Q: The target is a response regulator receiver protein from Nostoc.

Target sequence: MLKSSNDLHPNKDRKLLEEIPPKKLLSLKGLKVLAVDDNEDCLCIIAFVLEDYQAQIKRALSADEAIEAVVEWKPDILISDIAMPGKDGYSLIRSIRKKEILEGGFLPAVALTSYWCQDELDQAMDAGFQKLIRKPFEADELVAILIKLTQDT

Starting minibinder: SEIEKRLIREFLELIEEYMEKLRASNDAEDRARFLEEFTREYREIVKDDPNEALESYFNYLKHLFIVIDNSAEIAEKFQKAYDILKEKLERLQ

The predicted pose of the binder on its target:
């Protein structure tokens, strides 16, 4: 890895590159992702990152918009903020899980949050999310989680 | 907010600076130096006013230096981020 001297030794560059997964292994081609957040900036960066990995993104600014998209667009996976005004991410995922009990199906779901405590993780899992990611997110972590949750065999 | 506009303007200038450097050199040692300099300069921009969305953009742009072994390709991604953030700045005004 490069030191503070701005010099980079070729051997360090080669080792670093060998430890990084190939870009091809992180493809989301064909995946339909519904992203839900009342903060448009968060939706923009999520879309920017995931579209670069060839995912199809639909954005929702509220839980109500997200529910409409689940019915109409039928995403493969949900990414939702928890702290949203009105109906929050817990209310959203609970509504989706209730619908799945009645109609079948299962929508994998990832929560994004600025909160950092164990209680938040427990609440997200109890509400029906499969993973919790901290904001600001790392792109490779988000992509890897989406792949893992949608490569169900 | 006026703080958010300033952060976006400064980040846009930083992105543009490193796009130009990346377009001018495909040398691996240069890319490693650019990564270190880009990271240091970003941290100065946000040190008193952290911003979650900008941090997510920064994290992704930083990661590109690790996974892409071609300066021009990295610069293309920098250009896309620049265009998105510039459009946002224009809407805030």
């Amino acid at each position: 890895m490069l030191k503070s001297s701005n010099d980079l030794h070729p051997n360090k560059d080669r080792k670093l590159l060998e430890e990084i997964p190939p870009k091809k292994l992180l493809s989301l081609k064909g995946l339909k992702v519904l992203a839900v957040d009342d903060n448009e900036d968060c939706l923009c960066i999520i879309a920017f990152v995931l579209e670069d990995y060839q995912a199809q993104i639909k954005r929702a600014l509220s839980a109500d918009e997200a529910i409409e998209a689940v019915v109409e667009w039928k995403p493969d996976i949900l990414i939702s903020d928890i702290a949203m005004p009105g109906k929050d991410g817990y209310s959203l995922i609970r509504s989706i899980r209730k619908k799945e009990i009645l109609e079948g199906g299962f929508l994998p779901a990832v929560a994004l949050t600025s909160y950092w405590c164990q209680d938040e993780l427990d609440q997200a899992m109890d509400a029906g999310f499969q993973k919790l990611i901290r904001k600001p997110f790392e792109a490779d972590e988000l992509v890897a989680i989406l792949i893992k949750l949608t490569q169900d065999t | 907010s006026e703080i958010e506009k300033r952060l976006i303007r400064e980040f846009l200038e930083l992105i543009e600076e490193y796009m130009e450097k990346l377009r001018a050199s495909n040398d691996a040692e240069d890319r490693a130096r650019f990564l270190e300099e880009f990271t240091r300069e970003y941290r100065e921009i946000v040190k008193d006013d952290p911003n979650e969305a900008l941090e997510s953009y920064f994290n992704y742009l930083k990661h590109l230096f690790i996974v892409i072994d071609n300066s021009a390709e990295i610069a293309e991604k920098f250009q896309k981020a620049y265009d998105i953030l510039k459009e946002k700045l224009e809407r805030l005004q």

A: All structures and binding changes here are computed predictions, not laboratory measurements.

Q: In what direction, if any, does swapping the binder's Glu73 to Lys move predicted binding?

A: It stays about level. Glu73, on helix 4, forms a salt bridge with the target's Lys23. Lysine keeps no steady contact and the binder repositions, so that bridge appears dispensable.

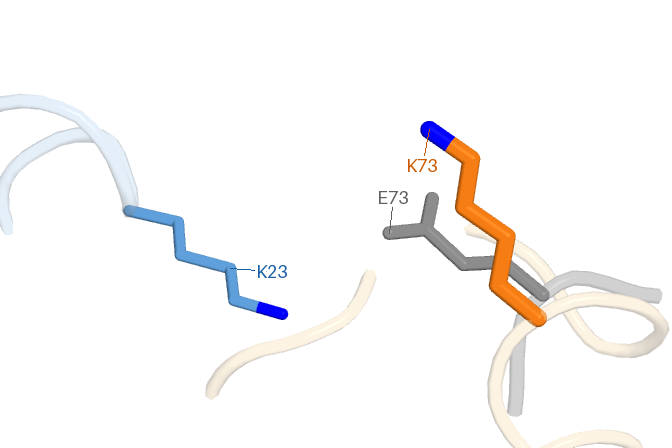
Glu73 to Lys beside the target's Lys23, with the old side chain gray, the new one orange and target residues blue. Each close-up shows one of several predicted models, with close polar atoms joined by dashes; a bond that most other predictions lack is treated as absent in the text.

Q: How does Arg33 to Ser compare with the current lead?

A: It matches the lead closely in predicted affinity. Neither side chain at this helix 2 position holds on to the target. The binder moves, and its Ile66 leaves the target's Ile20 at no evident cost.

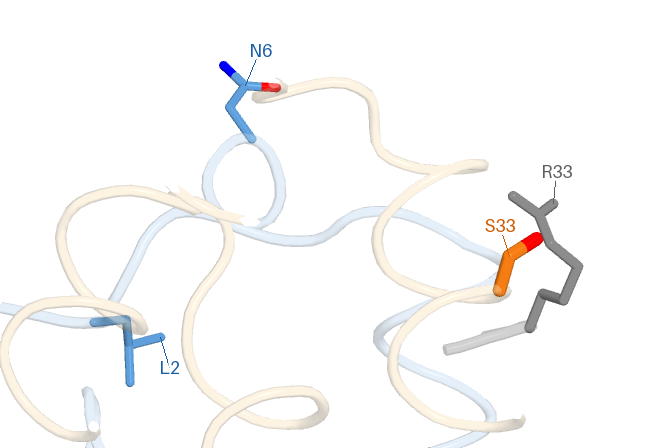
Arg33 to Ser, shown with the target's Leu2 and Asn6.

Q: True or false: Lys88 to Tyr is predicted to bind less tightly than the current lead.

A: True, far less tightly. Lys88, on helix 4, lies against the target's Asp41 and forms a salt bridge with it. The tyrosine variant has no reliable modelled placement, so its contacts cannot be read, but losing the positive charge beside that acid is a plausible cause.

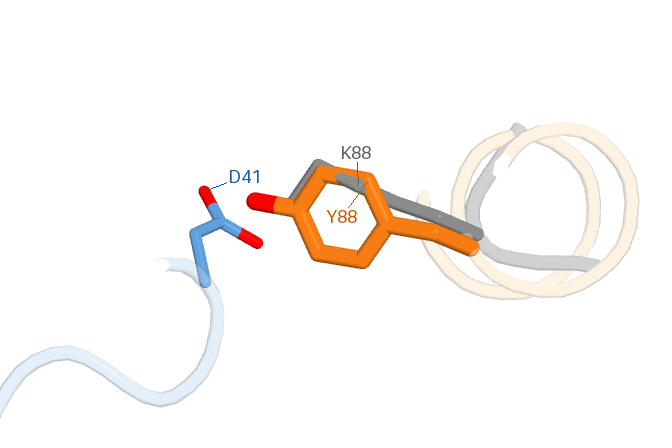
Lys88 to Tyr near the target's Asp41, with the variant laid onto the earlier design's pose.

Q: With Ala32 to Met, is binding tightened or loosened?

A: Seemingly neither, in the prediction. This helix 2 position has no lasting target contact with either residue. As the binder resettles, its Lys77 approaches the like-charged target Lys24 and its Ile66 leaves the target's Ile20, with little net effect.

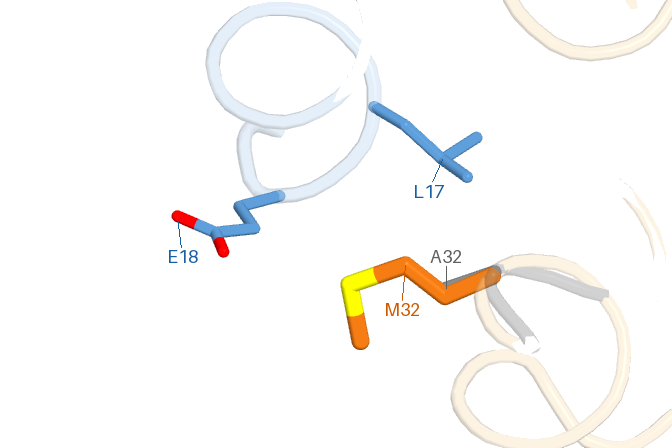
Ala32 to Met with the target's Leu17 and Glu18, the old binder laid onto the new pose.

Q: Which way, if any, does Ala28 to Arg move binding?

A: Predicted binding stays put. Ala28 is also on helix 2, and even the long, charged arginine finds no steady partner on the target.

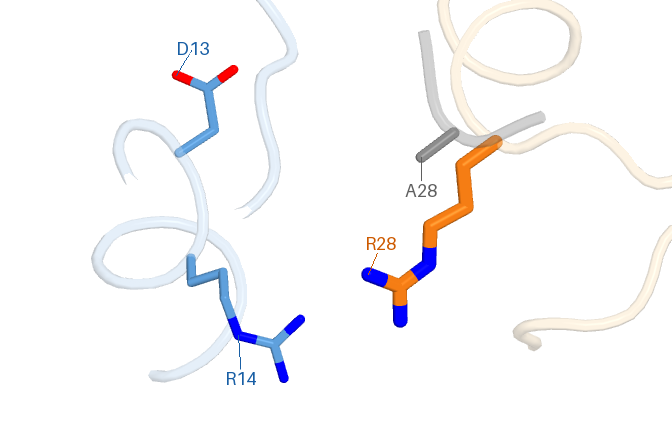
Ala28 to Arg, shown with the target's Asp13 and Arg14.

Q: How does Ala28 to Leu compare with the current lead?

A: Its computed affinity is much the same. Where alanine makes no contact, leucine just grazes the target's Leu17. A shift brings the binder's Glu52 against the target's Pro136, and its Val67 against the target's Lys23, but the added contacts bring no clear benefit.

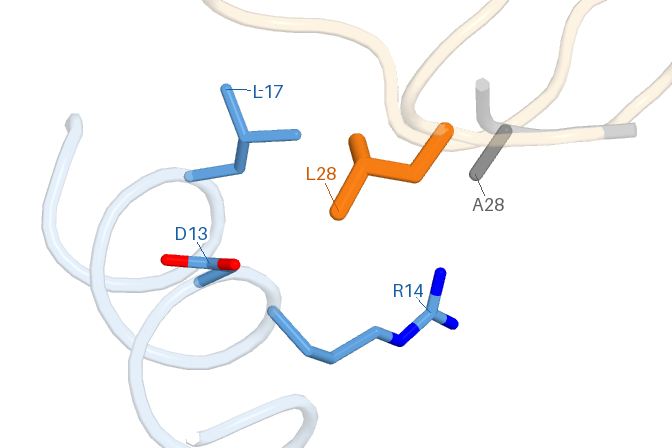
Ala28 to Leu, shown with the target's Asp13, Arg14 and Leu17.

Q: True or false: Arg33 to Phe weakens predicted binding.

A: False; it is roughly equal. The binder sits a little differently, but the ring engages the target no more than arginine or serine does. These helix 2 positions seem to lie outside the working interface.

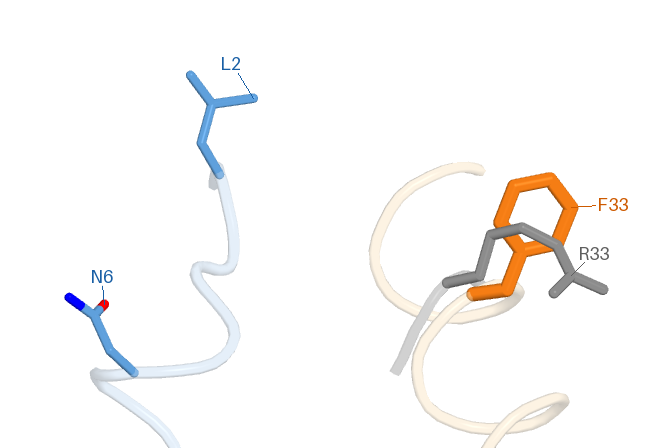
Arg33 to Phe, shown with the target's Leu2 and Asn6.

Q: Does Tyr60 to Ile tighten or loosen binding?

A: It loosens it greatly, by the look of the prediction. Tyr60, on helix 3, nestles against the target's Phe48, Val49, Asp52 and Ala139 and hydrogen bonds to Asp52. With isoleucine, the complex cannot be modelled with confidence. That shorter, branched side chain has neither ring nor hydroxyl, and probably cannot serve both the greasy patch and the acid at its edge.

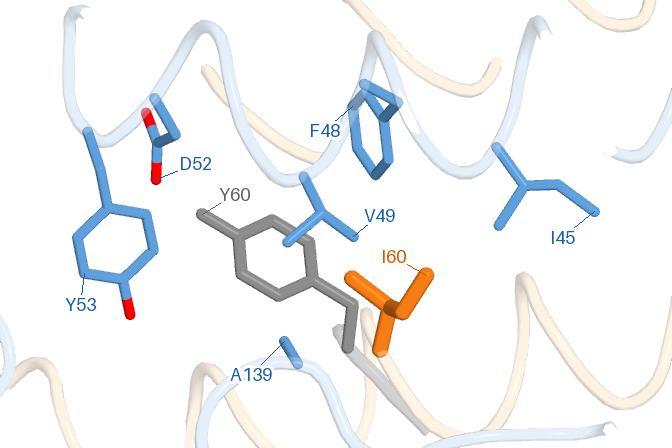
Tyr60 to Ile among the target's Ile45, Phe48, Val49, Asp52, Tyr53 and Ala139.

Q: In what direction, if any, does Ile68 to Asp move binding?

A: Sharply upward in the prediction, and this becomes the current lead. Ile68, in a loop, only brushes the target's Lys23, whereas aspartate forms a salt bridge with it.

The binder also resettles. Its Tyr57 now contacts and hydrogen bonds to the target's Asp41, and its Tyr60 reaches the target's Ile45. Binder Glu4 moves away from the like-charged Asp41, while binder Ser56 loses its packing against the target's Ile45 and Phe137. Since the earlier bridge to Lys23 was dispensable, the gain may owe as much to this new seating as to the charge pair.

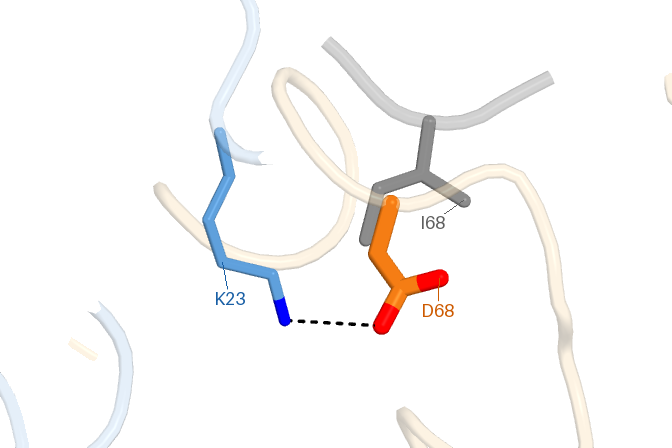
Ile68 to Asp beside the target's Lys23.

Q: How does Ala53 to Arg compare with the current lead, which now carries Asp68?

A: It falls far short in predicted affinity. Ala53, on helix 3, rests against the target's Asp41. Arginine might seem a natural partner for that acid, yet it makes no steady contact. Binder Ile84 gains contact with the target's Phe48, but the bridge from Asp68 to the target's Lys23 goes, as does Tyr60's contact with the target's Ile45. The spot probably has room only for something small.

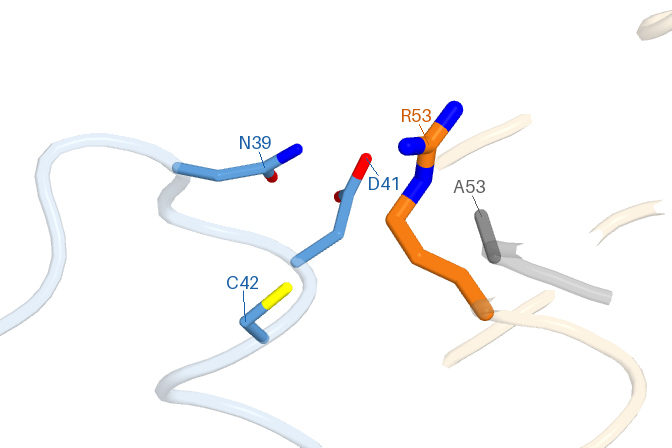
Ala53 to Arg, shown with the target's Asn39, Asp41 and Cys42.

Q: True or false: His63 to Arg is expected to bind less tightly than the current lead.

A: True, by a wide margin. His63, on helix 3, hydrogen bonds to the target's Tyr53 and lies against its Ala139 and Asp140. Arginine keeps only Asp140, though it adds a salt bridge there. The binder shifts, pulling its Ala53 and Tyr57 off the target's Asp41 and returning its Glu4 to that acid's vicinity. The new bridge apparently cannot replace histidine's fit.

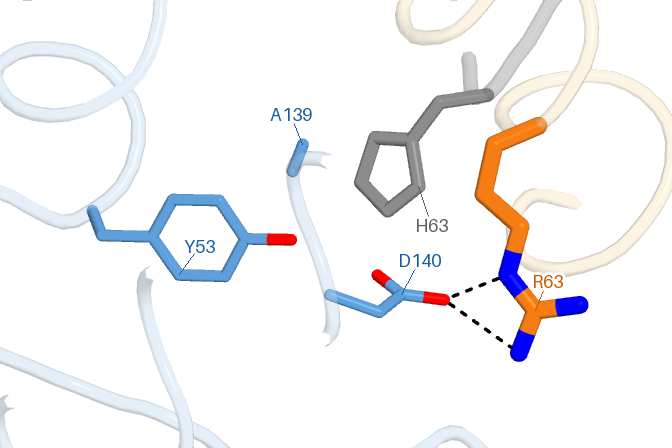
His63 to Arg, shown with the target's Tyr53, Ala139 and Asp140.

Q: With Asn59 to Tyr and Lys88 to Tyr together, is binding tightened or loosened?

A: Greatly loosened, the prediction suggests. On helix 3, Asn59 hydrogen bonds to the backbone of the target's Phe137; tyrosine instead leans on the target's Pro136 and Glu138. Tyr88 touches the target's Glu40 and Asp41 but cannot form lysine's salt bridge. The binder moves, and its Tyr57 also lets go of Asp41. Lys88 to Tyr does badly alone in the starting design, so it may explain much of the loss, leaving Tyr59's share unknown.

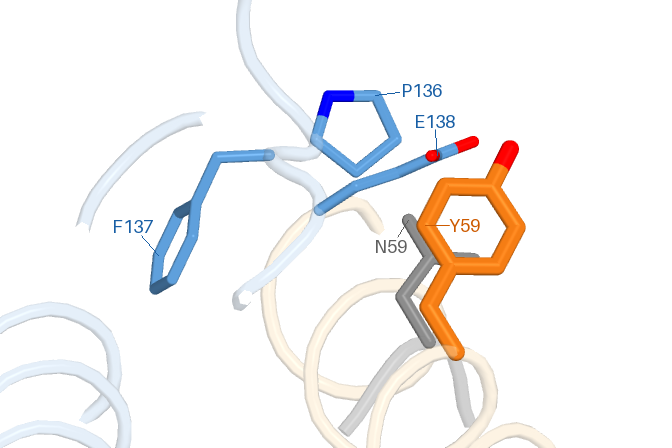
Asn59 to Tyr, shown with the target's Pro136, Phe137 and Glu138.

Q: Which way, if any, do Lys62 to Glu and Leu64 to Tyr together move binding?

A: Steeply downward in the prediction. Both sit on helix 3, with Lys62 skimming the target's Glu138 and Leu64 skimming its Asp52. The variant yields no trustworthy binding arrangement. Glutamate might repel Glu138, or tyrosine might crowd the interface, but the trial cannot separate the two swaps.

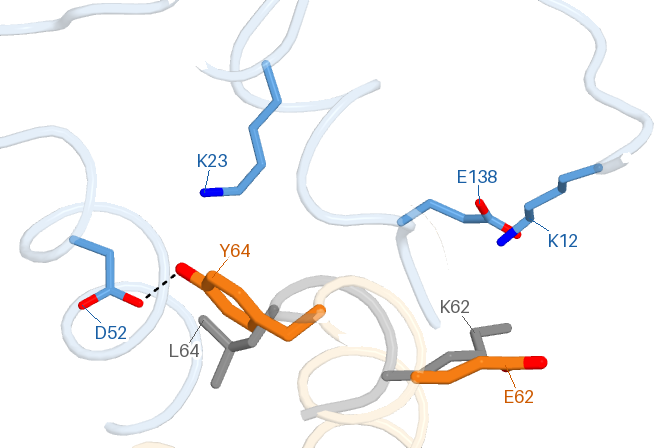
Lys62 to Glu and Leu64 to Tyr, shown with the target's Lys12, Lys23, Asp52 and Glu138.

Q: How does His63 to Tyr compare with the current lead?

A: It falls short in predicted affinity, though less severely than arginine. Tyrosine likewise touches the target's Asp140 but loses its Ala139 and the hydrogen bond to its Tyr53. Again the binder's Ala53 and Tyr57 slide off the target's Asp41. Both replacements are larger than histidine, which suggests that a compact hydrogen-bonding ring suits this site.

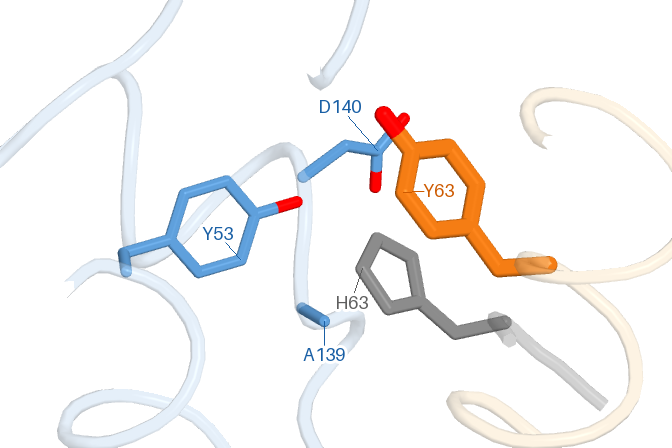
His63 to Tyr, shown with the target's Tyr53, Ala139 and Asp140.

Q: True or false: Asn59 to Ser combined with Lys77 to Ile weakens predicted binding.

A: True, it plainly does. Ser59 hydrogen bonds to the target's Glu138 in place of the Phe137 backbone. Lys77, on helix 4, forms a salt bridge with the target's Asp52, despite sitting near the target's positive Lys23. Isoleucine touches Asp52 and the target's Phe48 but has no charge to offer. The binder's Ala53 and Tyr57 also lose the target's Asp41. Either swap could be responsible.

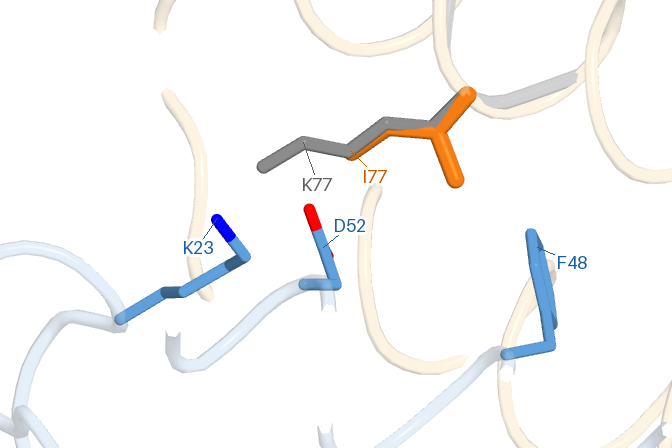
Lys77 to Ile with the target's Lys23, Phe48 and Asp52, the old binder laid onto the new pose.

Q: With Ile84 to Val, is binding tightened or loosened?

A: Tightened, by the look of the prediction, so Val84 joins Asp68 in the current lead. Both side chains sit on helix 4 against the target's Cys44. Valine is one carbon smaller and may fit more comfortably, but the contacts do not explain the gain.

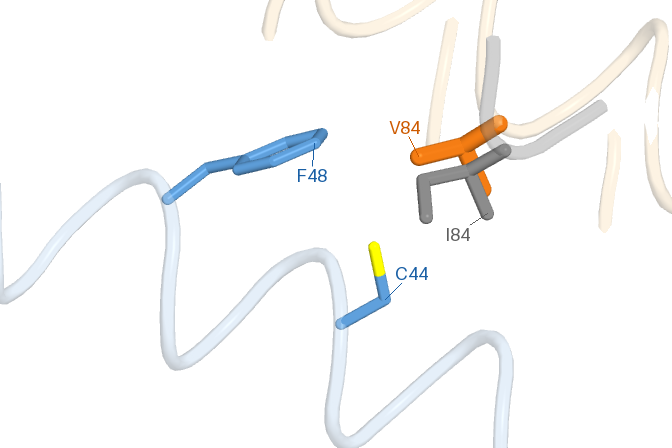
Ile84 to Val, shown with the target's Cys44 and Phe48.

Q: In what direction, if any, does Lys77 to Asn move binding?

A: Far downward, as modelled. Lysine's packing and salt bridge with the target's Asp52 give way to glancing contacts with Asp52 and the target's Lys23. The binder shifts, and its Glu52 leaves the target's Lys135. Together with the isoleucine variant, this suggests that a long, positive side chain is worth keeping here, even with Lys23 nearby.

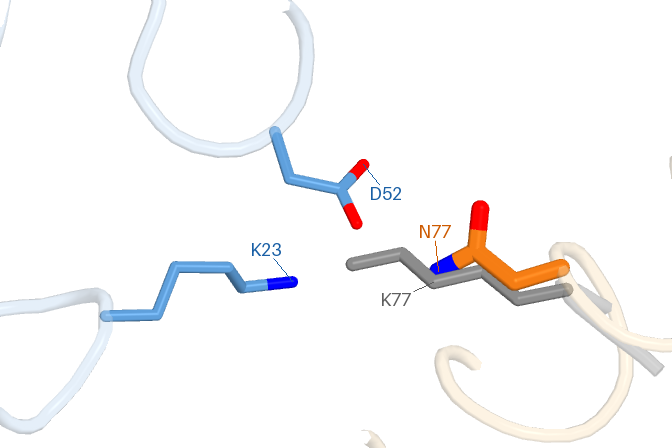
Lys77 to Asn, shown with the target's Lys23 and Asp52.

Q: How does Tyr42 to Phe together with Ser56 to Gly compare with the current lead?

A: It outperforms the lead in predicted affinity, and both swaps are kept. Position 42, on helix 2, has no steady target contact either way. Position 56, on helix 3, only lightly meets the target's Ile45 and Pro136, before and after. The binder adjusts so that its Tyr57 and Val84 reach the target's Phe48, while its Tyr60 leaves Ile45. Glycine may allow a closer approach, or Phe42 may alter the binder's internal packing; neither swap is tested alone.

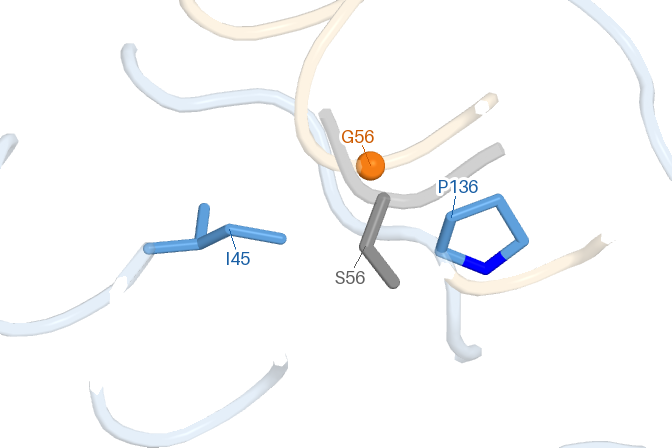
Ser56 to Gly, shown with the target's Ile45 and Pro136.

Q: Which design is best overall?

A: The one carrying Tyr42 to Phe, Ser56 to Gly, Ile68 to Asp and Ile84 to Val. It is predicted to bind far better than the start, with a confidently modelled interface.

Final sequence: SEIEKRLIREFLELIEEYMEKLRASNDAEDRARFLEEFTREFREIVKDDPNEALEGYFNYLKHLFIVDDNSAEIAEKFQKAYDVLKEKLERLQ

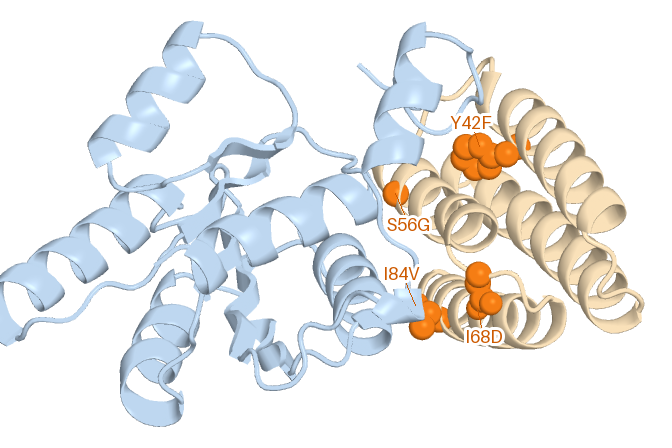
The final complex, with the target pale blue, the binder pale orange and side chains that differ from the start as orange spheres.

Q: What does this target want from a binder?

A: The predictions favor helices 3 and 4 covering the target's hydrophobic patch around Cys44, Ile45, Phe48 and Val49, with polar partners for the surrounding acids. Binder Tyr57 and Tyr60 supply rings for the patch and hydrogen bonds to the target's Asp41 and Asp52, respectively. Binder Lys88 and Lys77 form salt bridges with those same acids, and compact His63 hydrogen bonds to the target's Tyr53.

Binder Asn59 holds the target's Phe137 backbone, Glu52 bonds to the target's Ser114, and Arg91 pairs with the target's Glu40, though none is tested alone. Small residues are favored at binder positions 53 and 84, and possibly 56. Aspartate at 68 brings the largest predicted gain, although its bridge to the target's Lys23 is not among the final model's main contacts.

The predictions argue against enlarging the binder's Ala53 or His63, removing its Tyr60 ring, neutralizing its Lys77 or Lys88, or combining Glu62 with Tyr64. Swaps at binder positions 28, 32 and 33 offer little, and a new salt bridge is a poor trade when it unseats the contacts around it.